Design review of a minibinder against cytochrome c oxidase assembly factor 6

The surface covered on cytochrome c oxidase assembly factor 6 is made of two helical stretches and the loops leading into them. It presents a mixture of aromatic, basic and small side chains. The binder was a 93-residue minibinder. All complexes described here were modelled, and all binding outcomes are predictions drawn from those models, not measurements.

Target sequence: MGLLSSLGLSSPAPAPPKTTAPDRTTRAKCWESRDLFFTCLDNNQILDSIKDANLAGKKCGSQLKAFERDCASSWVEYFKKRRVQEHKKAQLLAQMEAEGGQQLTAISSEPVSK

Starting binder sequence: DYDEDEAWDEIEQLYFLAQSLILNVQGGKQDPFRLNFSLNELEAELQQYEEEDEEEDEEDPERRRARRRILRKIRRLIRRLRRLARRRMRRRQ

The predicted pose of the binder on its target:
């Protein structure tokens, strides 16, 4: 019987050393390129760069290329989706505040102790 | 002060990124090879934050413990994602 396999000697293959892992400078460049791309989208009134990819590419193509160059692809997809979700949340909150959440608006103009 | 708040926001975003990948895998929408590539990227990012946390001279021990708790949660999500990815690759092949 294979008792050696029960001792856990077969560990997962070790991951190769990461020489291209993103450091603080690389992450900061990703965040910067993201912000430039999103600012371009804002200036061109493009909310959903996934659904309107052709328009985003035409109006903000250089910023999109930099964003895709500087960020891992998972981050690019995540940030695009998150921007859409944050806008929808902001829209919903503004609608709720207009209907009944007036106290948040009146309070937010002053620093308050927590 | 400002840079510390930015670092916290980045770690929280990494946590939400990992959660979004779990939802994609559970929905069956993720190609296993692209998922494996995304997991390698995610783990490299997490490793950098873990190394920076070791170097961080954080004055507030409660913030330090909270940051480490989130980093451990992300590590657990990555391990769960790798198990889900292996199960999906076997079912696809």
């Amino acid at each position: 019987m294979g008792l050696l396999s029960s001792l856990g000697l077969s560990s997962p293959a070790p991951a190769p050393p990461k020489t291209t892992a993103p450091d603080r400078t690389t992450r900061a460049k990703c965040w910067e390129s993201r912000d430039l791309f999103f600012t371009c989208l804002d200036n061109n009134q493009i909310l959903d760069s996934i659904k309107d990819a052709n328009l985003a590419g035409k109006k903000c193509g250089s910023q999109l290329k930099a964003f895709e160059r500087d960020c891992a692809s998972s981050w690019v997809e995540y940030f695009k989706k998150r921007r859409v979700q944050e806008h929808k949340k902001a829209q919903l909150l503004a609608q709720m505040e207009a209907e009944g959440g007036q106290q948040l608006t009146a309070i937010s103009s002053e620093p308050v102790s927590k | 002060d400002y840079d510390e708040d930015e670092a916290w926001d980045e770690i929280e975003q990494l946590y939400f990124l990992a959660q979004s990948l779990i939802l994609n895998v559970q929905g069956g929408k993720q190609d296993p090879f692209r998922l494996n590539f995304s997991l390698n990227e995610l783990e490299a990012e997490l490793q950098q934050y873990e190394e920076e946390d070791e170097e961080e001279d954080e004055e507030d021990p409660e913030r330090r413990r909270a940051r480490r708790r989130i980093l451990r949660k992300i590590r657990r999500l990555i391990r769960r994602l790798r198990r889900l990815a292996r199960r999906r690759m076997r079912r696809r092949q």

Each mutant was built on the best design so far, called the reference, and compared with it. Changes always refer to the binder. The first reference was the starting design, which could not be placed reliably on the target, so its residues had no known contacts.

The first mutant, F16L/E52W, made an aromatic residue aliphatic in the binder's first helix and put a large indole in place of an acid in the second. It ranked worse. Its placement was also uncertain, and neither change could be singled out.

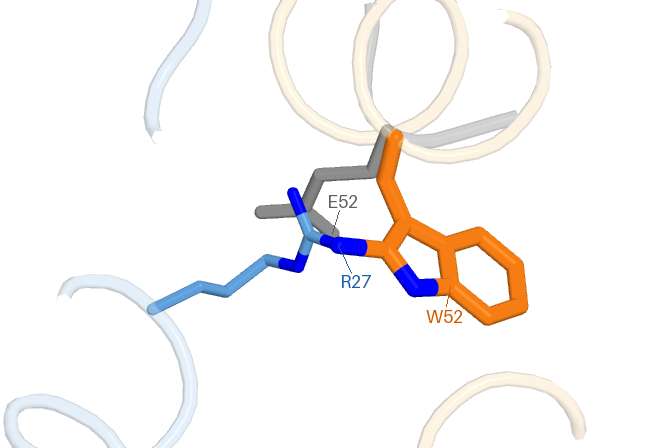
E52W near target R27, with the old binder laid onto the new pose; in close-ups the old side chain is gray, the new one orange and target residues blue. In every panel, a dashed line is a polar contact in that particular model; only those that persist from model to model count as bonds in the text.

L14V/E52K shortened a leucine in the first helix and reversed the charge at position 52. The pair was expected to hurt binding. No dependable pose emerged to show why, although this mutant, like the previous one, had given up the binder's E52.

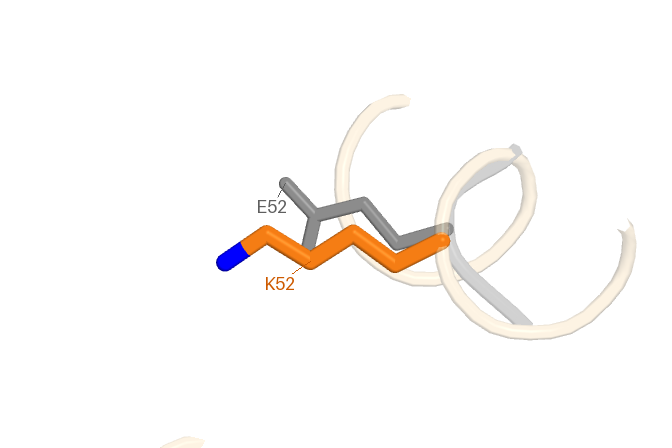
E52K, with the old binder laid onto the new pose and no target residue close enough to be drawn.

E10W replaced a glutamate in the first helix with tryptophan. It ranked about level with the reference and was not kept. The extra aromatic surface did not settle the binder into a defined position.

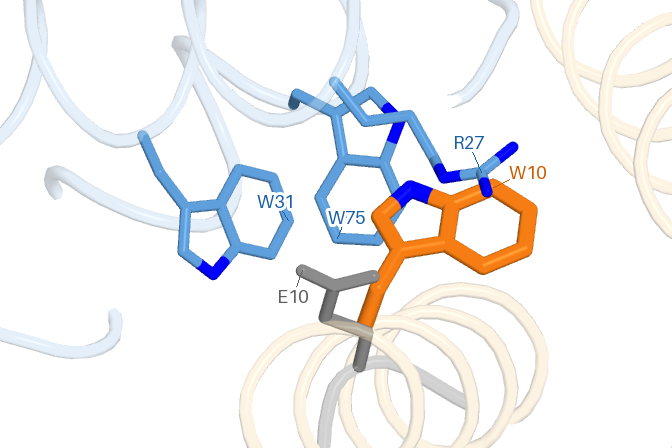
E10W with target R27, W31 and W75.

L17I moved the branch of a first-helix side chain closer to the backbone without altering its size. The mutant underperformed in silico. Isoleucine suits helices somewhat less than leucine does, which may have mattered, but there was no trustworthy interface to inspect.

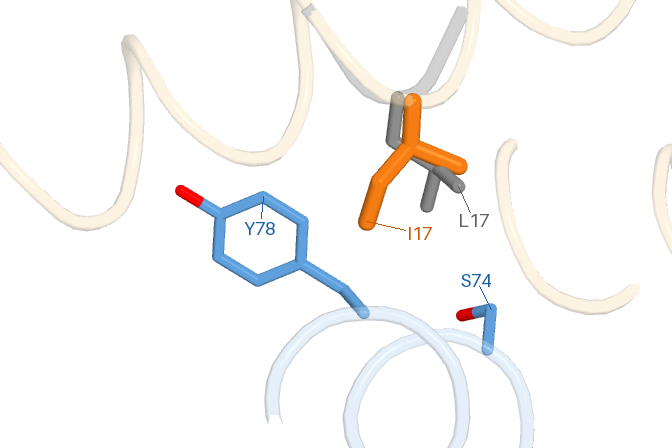
L17I with target S74 and Y78, the old binder laid onto the new pose.

Y49L exchanged a tyrosine in the second helix for leucine. Predicted binding was essentially unchanged, and the tyrosine stayed. With both designs poorly placed, the result said little about what this position could do in a formed interface.

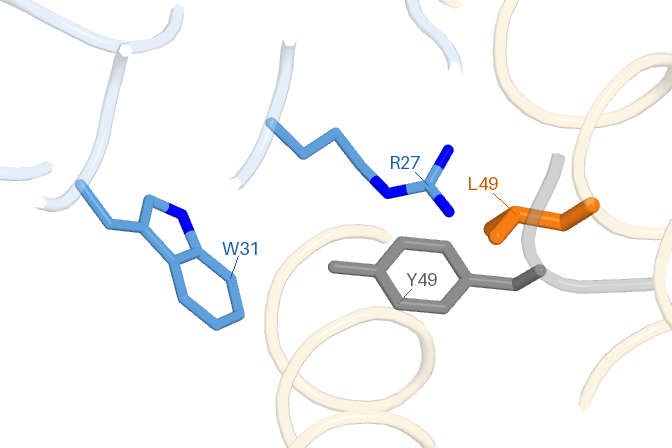
Y49L with target R27 and W31.

L17E/R34P/E41K added an acid to the first helix, and a proline and a charge reversal to the second. It was expected to be a weaker binder, and its pose remained unresolved. Proline tends to disrupt helices, but any of the three changes could have been responsible.

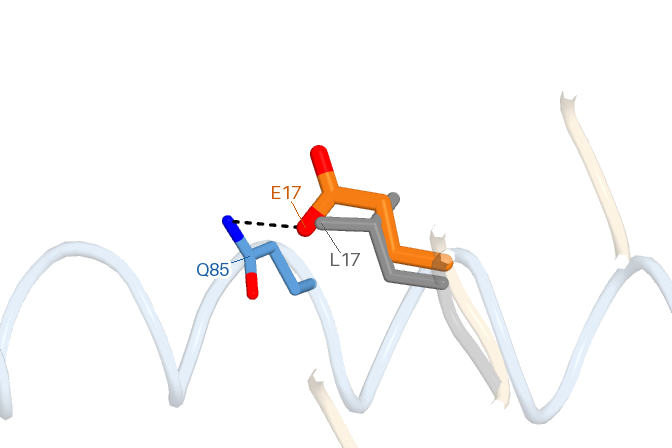
L17E with target Q85, the old binder laid onto the new pose.

E45L/Q48Y made two polar positions, about a turn apart on the second helix, more hydrophobic. The modelled interaction got weaker. Again the binder had no clear placement, so contacts offered no explanation.

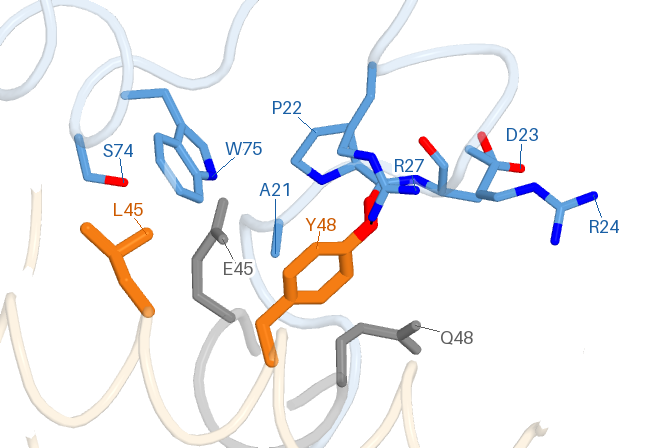
Q48Y and E45L with target A21, P22, D23, R24, R27, S74 and W75.

F16N/E45D replaced the first-helix phenylalanine with a small amide and shortened the acid at position 45 by one carbon. This mutant outperformed the starting design in silico and became the reference. It also had a well-defined pose. The binder's N16 rested against target Y78, while its D45 lay against target P22 and W75 and hydrogen-bonded to the latter. A short carboxylate may be well placed to accept a bond from that indole NH, though the two changes were never tested apart.

The pose also revealed a division of labor. The binder's first helix faced the target's aromatic residues, while the second ran along the target's loops and reached its R24 and R27.

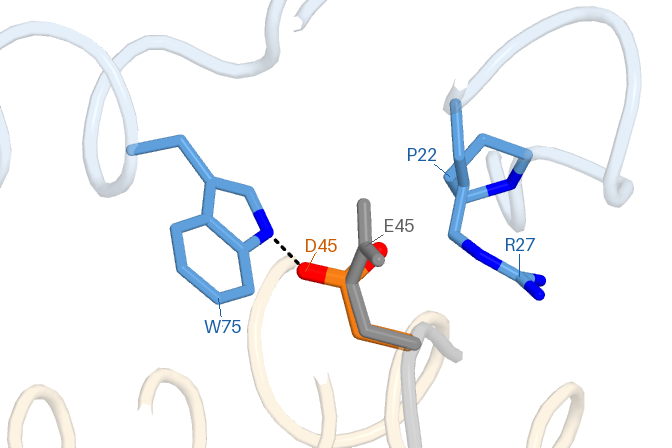
E45D with target P22, R27 and W75.

Q13R/N24H/E52Y was built on this new reference. The binder's Q13 had packed against target W75 and Y78 and hydrogen-bonded to target Y78 and R82. Its N24 had only grazed target K81, and its E52 had formed salt bridges with target R24 and R27. The mutant ranked far worse and lost its defined pose. It plausibly suffered from placing an arginine near target R82, from removing the acid that paired with the other arginines, or from both.

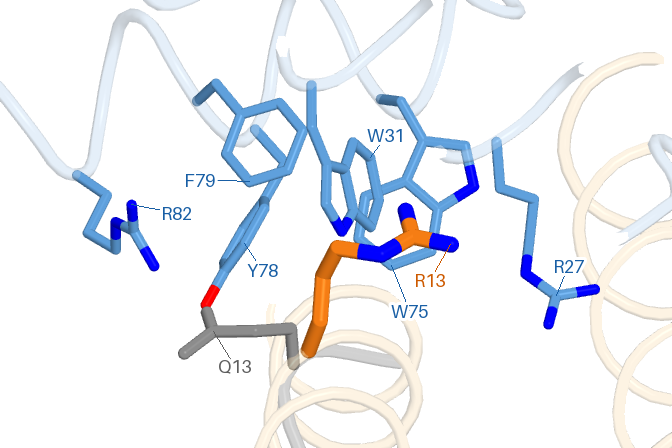
Q13R with target R27, W31, W75, Y78, F79 and R82, the mutant laid onto the earlier design's pose.

Q13Y/E41F put aromatic rings at position 13, beside target W75 and Y78, and at position 41. There the glutamate had touched target A72 and hydrogen-bonded to the side chains and backbone of target S73 and S74. The changes were expected to hurt, and the binder could no longer be placed with confidence. Phenylalanine cannot make those hydrogen bonds, and tyrosine may have been too bulky among the target's rings.

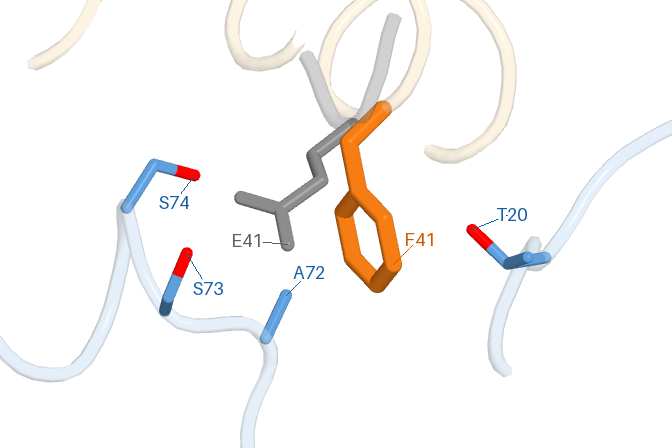
E41F with target T20, A72, S73 and S74, the mutant laid onto the earlier design's pose.

Y2Q/D45Y/E52D altered the binder's N-terminal loop, where Y2 had leaned on target R24. It also replaced the aspartate bonded to target W75 and shortened the acid bridging target R24 and R27. The mutant underperformed in silico, with no reliable pose. Aspartate at position 52 kept the charge but may have lacked the reach, although the other two changes were equally possible causes.

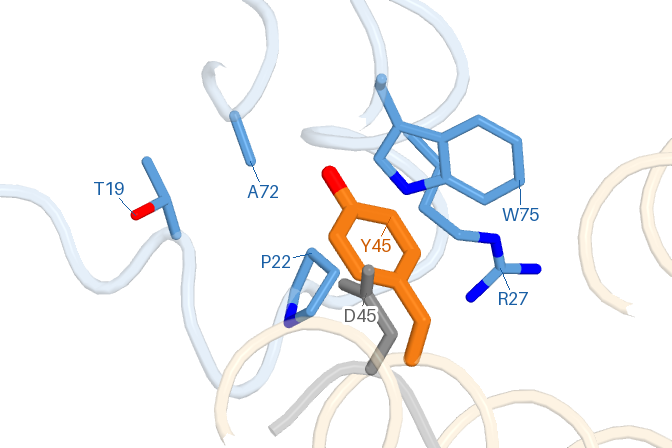
D45Y with target T19, P22, R27, A72 and W75.

Y49F removed only the hydroxyl of a tyrosine that had packed against target R27 and hydrogen-bonded to it. The modelled interaction got much weaker, and the pose became uncertain. Since the ring remained, the hydrogen bond was probably the important loss. Leucine had been neutral here earlier, but in a design with no established interface to lose.

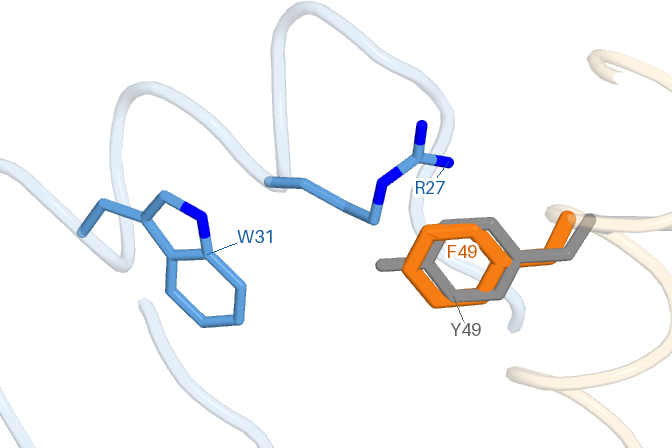
Y49F with target R27 and W31, the mutant laid onto the earlier design's pose.

E52Q turned the glutamate paired with target R24 and R27 into an amide of almost the same shape. The mutant was expected to be a much weaker binder, and it had no stable placement. This single change pointed to the negative charge as the property that mattered. That reading agreed with the mutants carrying tryptophan, lysine or tyrosine here, while the aspartate mutant left open whether length mattered too.

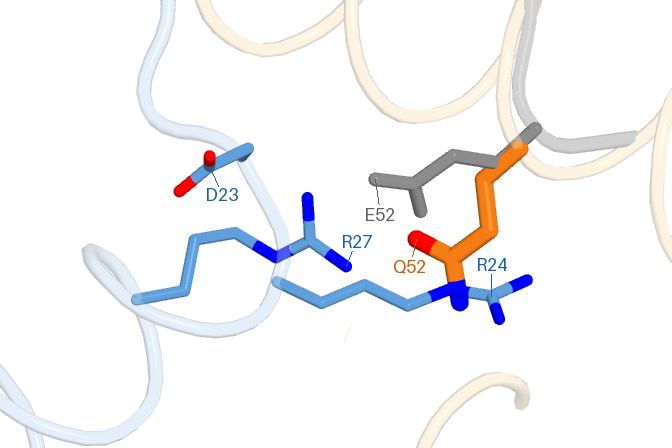
E52Q with target D23, R24 and R27, the mutant laid onto the earlier design's pose.

L17M/Q48H changed a leucine that had sat against target S74, W75 and Y78 and a glutamine that had lain along target P22 and D23. It ranked far worse. No dependable contacts remained. The flexible methionine or the rigid imidazole may have fitted poorly, but their effects could not be separated.

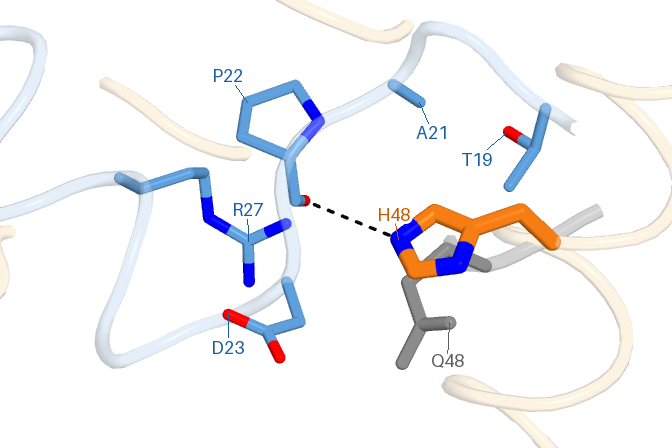
Q48H with target T19, A21, P22, D23 and R27.

E10D/Q13L/L17H changed three positions along one face of the first helix. The binder's E10 had formed a salt bridge with target R27 and touched target W31. Its Q13 had contacted target W75, Y78 and R82, and its L17 target S74, W75 and Y78. The combination was expected to help binding and became the reference.

The new D10 kept the salt bridge, packed against target R27 and hydrogen-bonded to target W31. L13 gave up the glutamine's hydrogen bonds and nestled against target W31 and W75. H17 retained the leucine's neighbors and added a hydrogen bond to the backbone of target S74. Elsewhere, the binder's S20 came against target Y78 as N16 drew away, and its E41 and D45 lost their packing on target A72 and P22, respectively. The likely benefit was a nonpolar side chain against the tryptophans with hydrogen-bonding groups on either side, but no one change could be given the credit.

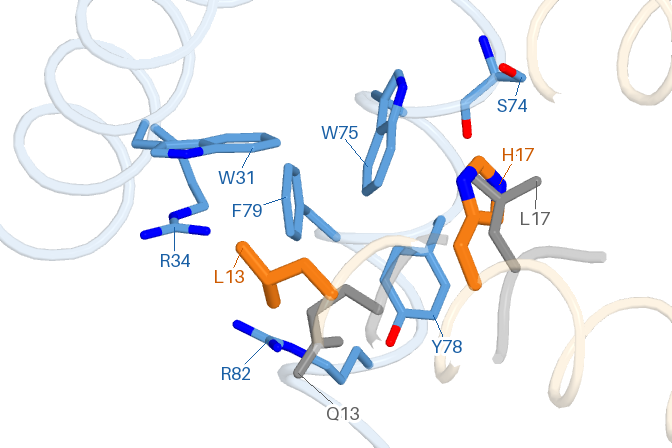
Q13L and L17H with target W31, R34, S74, W75, Y78, F79 and R82.

L13M substituted a longer, unbranched side chain for the leucine against target W31 and W75. The mutant underperformed by a wide margin in silico. Methionine still touched both tryptophans and also reached target F79, but the binder's E52 lost its salt bridge with target R24. The longer side chain may have shifted the binder enough to disturb that distant pair, so touching more of the target was no guarantee of a better design.

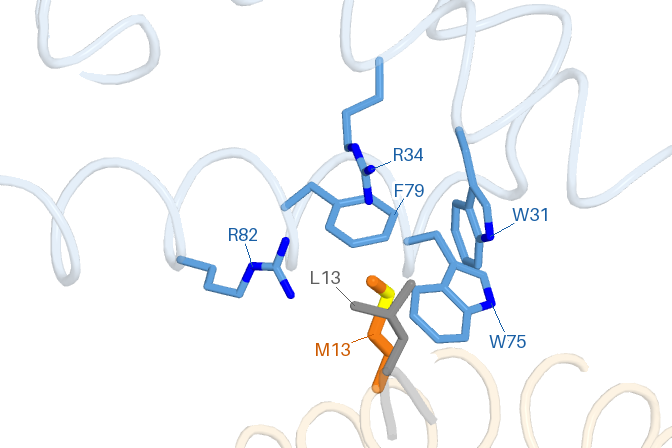
L13M with target W31, R34, W75, F79 and R82.

L13G removed the side chain altogether from the same spot beside target W31 and W75. The modelled interaction became far weaker, and the binder lost its clear position. Glycine would leave the tryptophans uncovered and also tends to destabilize a helix, and either effect could account for the result.

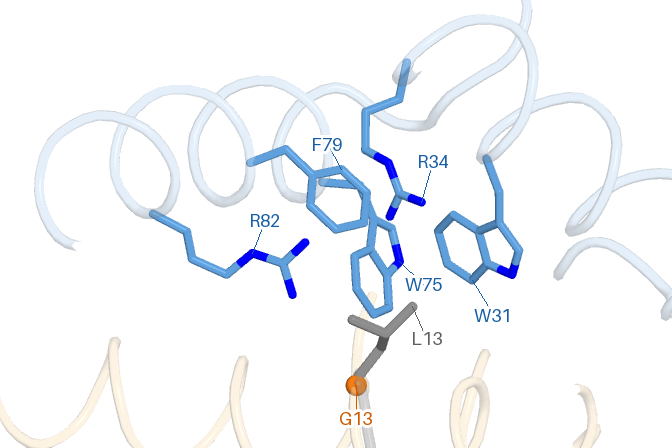
L13G with target W31, R34, W75, F79 and R82, the mutant laid onto the earlier design's pose.

A18V enlarged a first-helix residue that had made no persistent contact with the target. It ranked better and was carried forward. Valine made no lasting contact either, and the binder's D10 stopped packing against target R27 while keeping its salt bridge. The contacts did not explain the gain, though improved packing within the binder was one possibility.

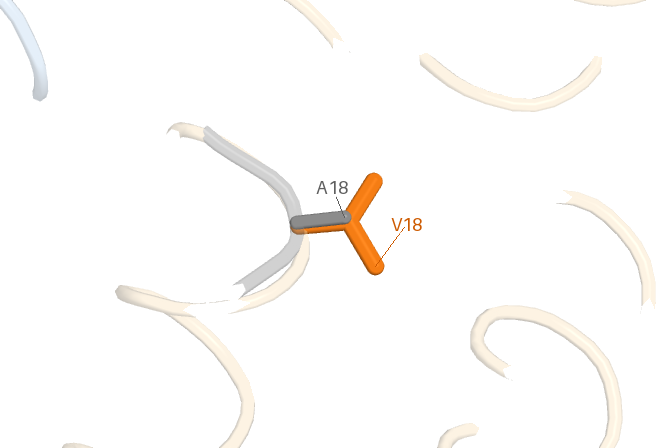
A18V, with no target residue close enough to be drawn.

L13H/N16D/Q48E replaced the leucine against target W31 and W75, an asparagine that only brushed target Y78, and a glutamine that now lay against target A21 and D23. This mutant was expected to be a far weaker binder. H13 packed against target W75 and F79 and hydrogen-bonded to target R82, but no longer touched target W31. D16 packed against target Y78 and hydrogen-bonded to it, E48 touched only target D23, and the binder's Y2 gained a hydrogen bond to target R27. The new bonds may not have repaid the loss of packing on target W31 or the placement of an acid beside target D23.

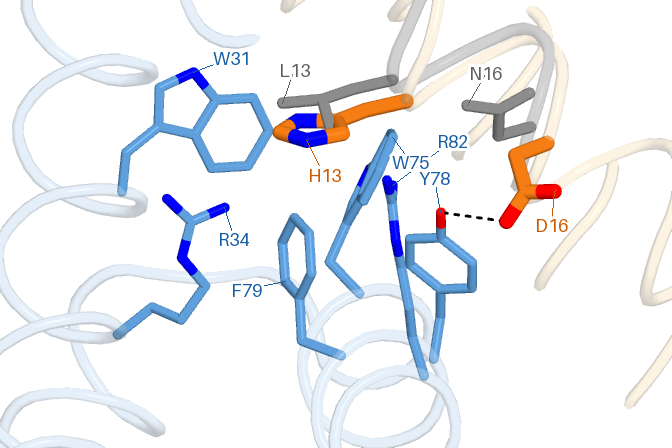
L13H and N16D with target W31, R34, W75, Y78, F79 and R82.

The best design overall was the reference made by A18V, which carried E10D/Q13L/F16N/L17H/A18V/E45D relative to the start. It ranked far better than the starting design and had a confidently predicted interface.

Final binder sequence: DYDEDEAWDDIELLYNHVQSLILNVQGGKQDPFRLNFSLNELEADLQQYEEEDEEEDEEDPERRRARRRILRKIRRLIRRLRRLARRRMRRRQ

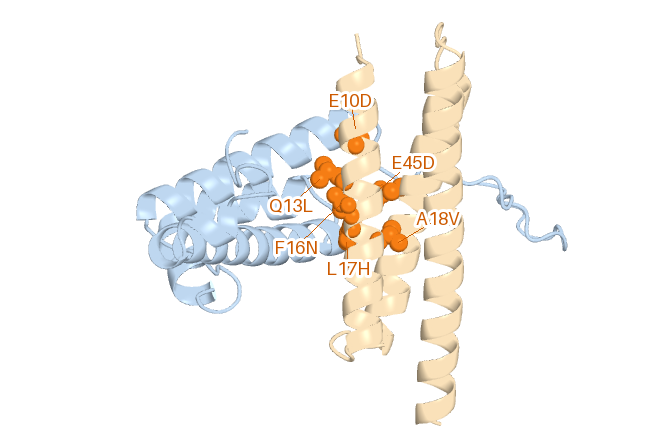
The whole final complex, with the target in pale blue, the binder in pale orange and the side chains that differ from the start as orange spheres.

For this target, the predictions favored acids facing its R24 and R27, with hydrophobic packing on its W31 and W75. On the basic side, the binder's E52 paired with both arginines, D10 with R27 and the loop residue E56 with R24. The binder's Y49 hydrogen-bonded to target R27, and its Y2 lay against target R24. The clearest evidence was for a negative charge at position 52 and a tyrosine hydroxyl at position 49, since removing either alone carried a large predicted cost.

On the aromatic side, the models preferred leucine at position 13 to methionine or glycine, with the binder's L14 also against target W75 and its S20 against target Y78. Around this patch they favored polar partners: the binder's H17 and E41 for target S74, D45 for target W75 and D10 for target W31. Those choices, like N16 and Q48, rested on mutants with several changes and were less certain. Valine was preferred to alanine at position 18, apparently through an indirect effect.

The predictions argued against neutralizing position 52 or making position 49 nonpolar once the interface had formed. More tentatively, they disfavored arginine or aromatic rings at position 13, hydrophobic replacements at positions 41 and 45, and an acid at position 48 next to target D23.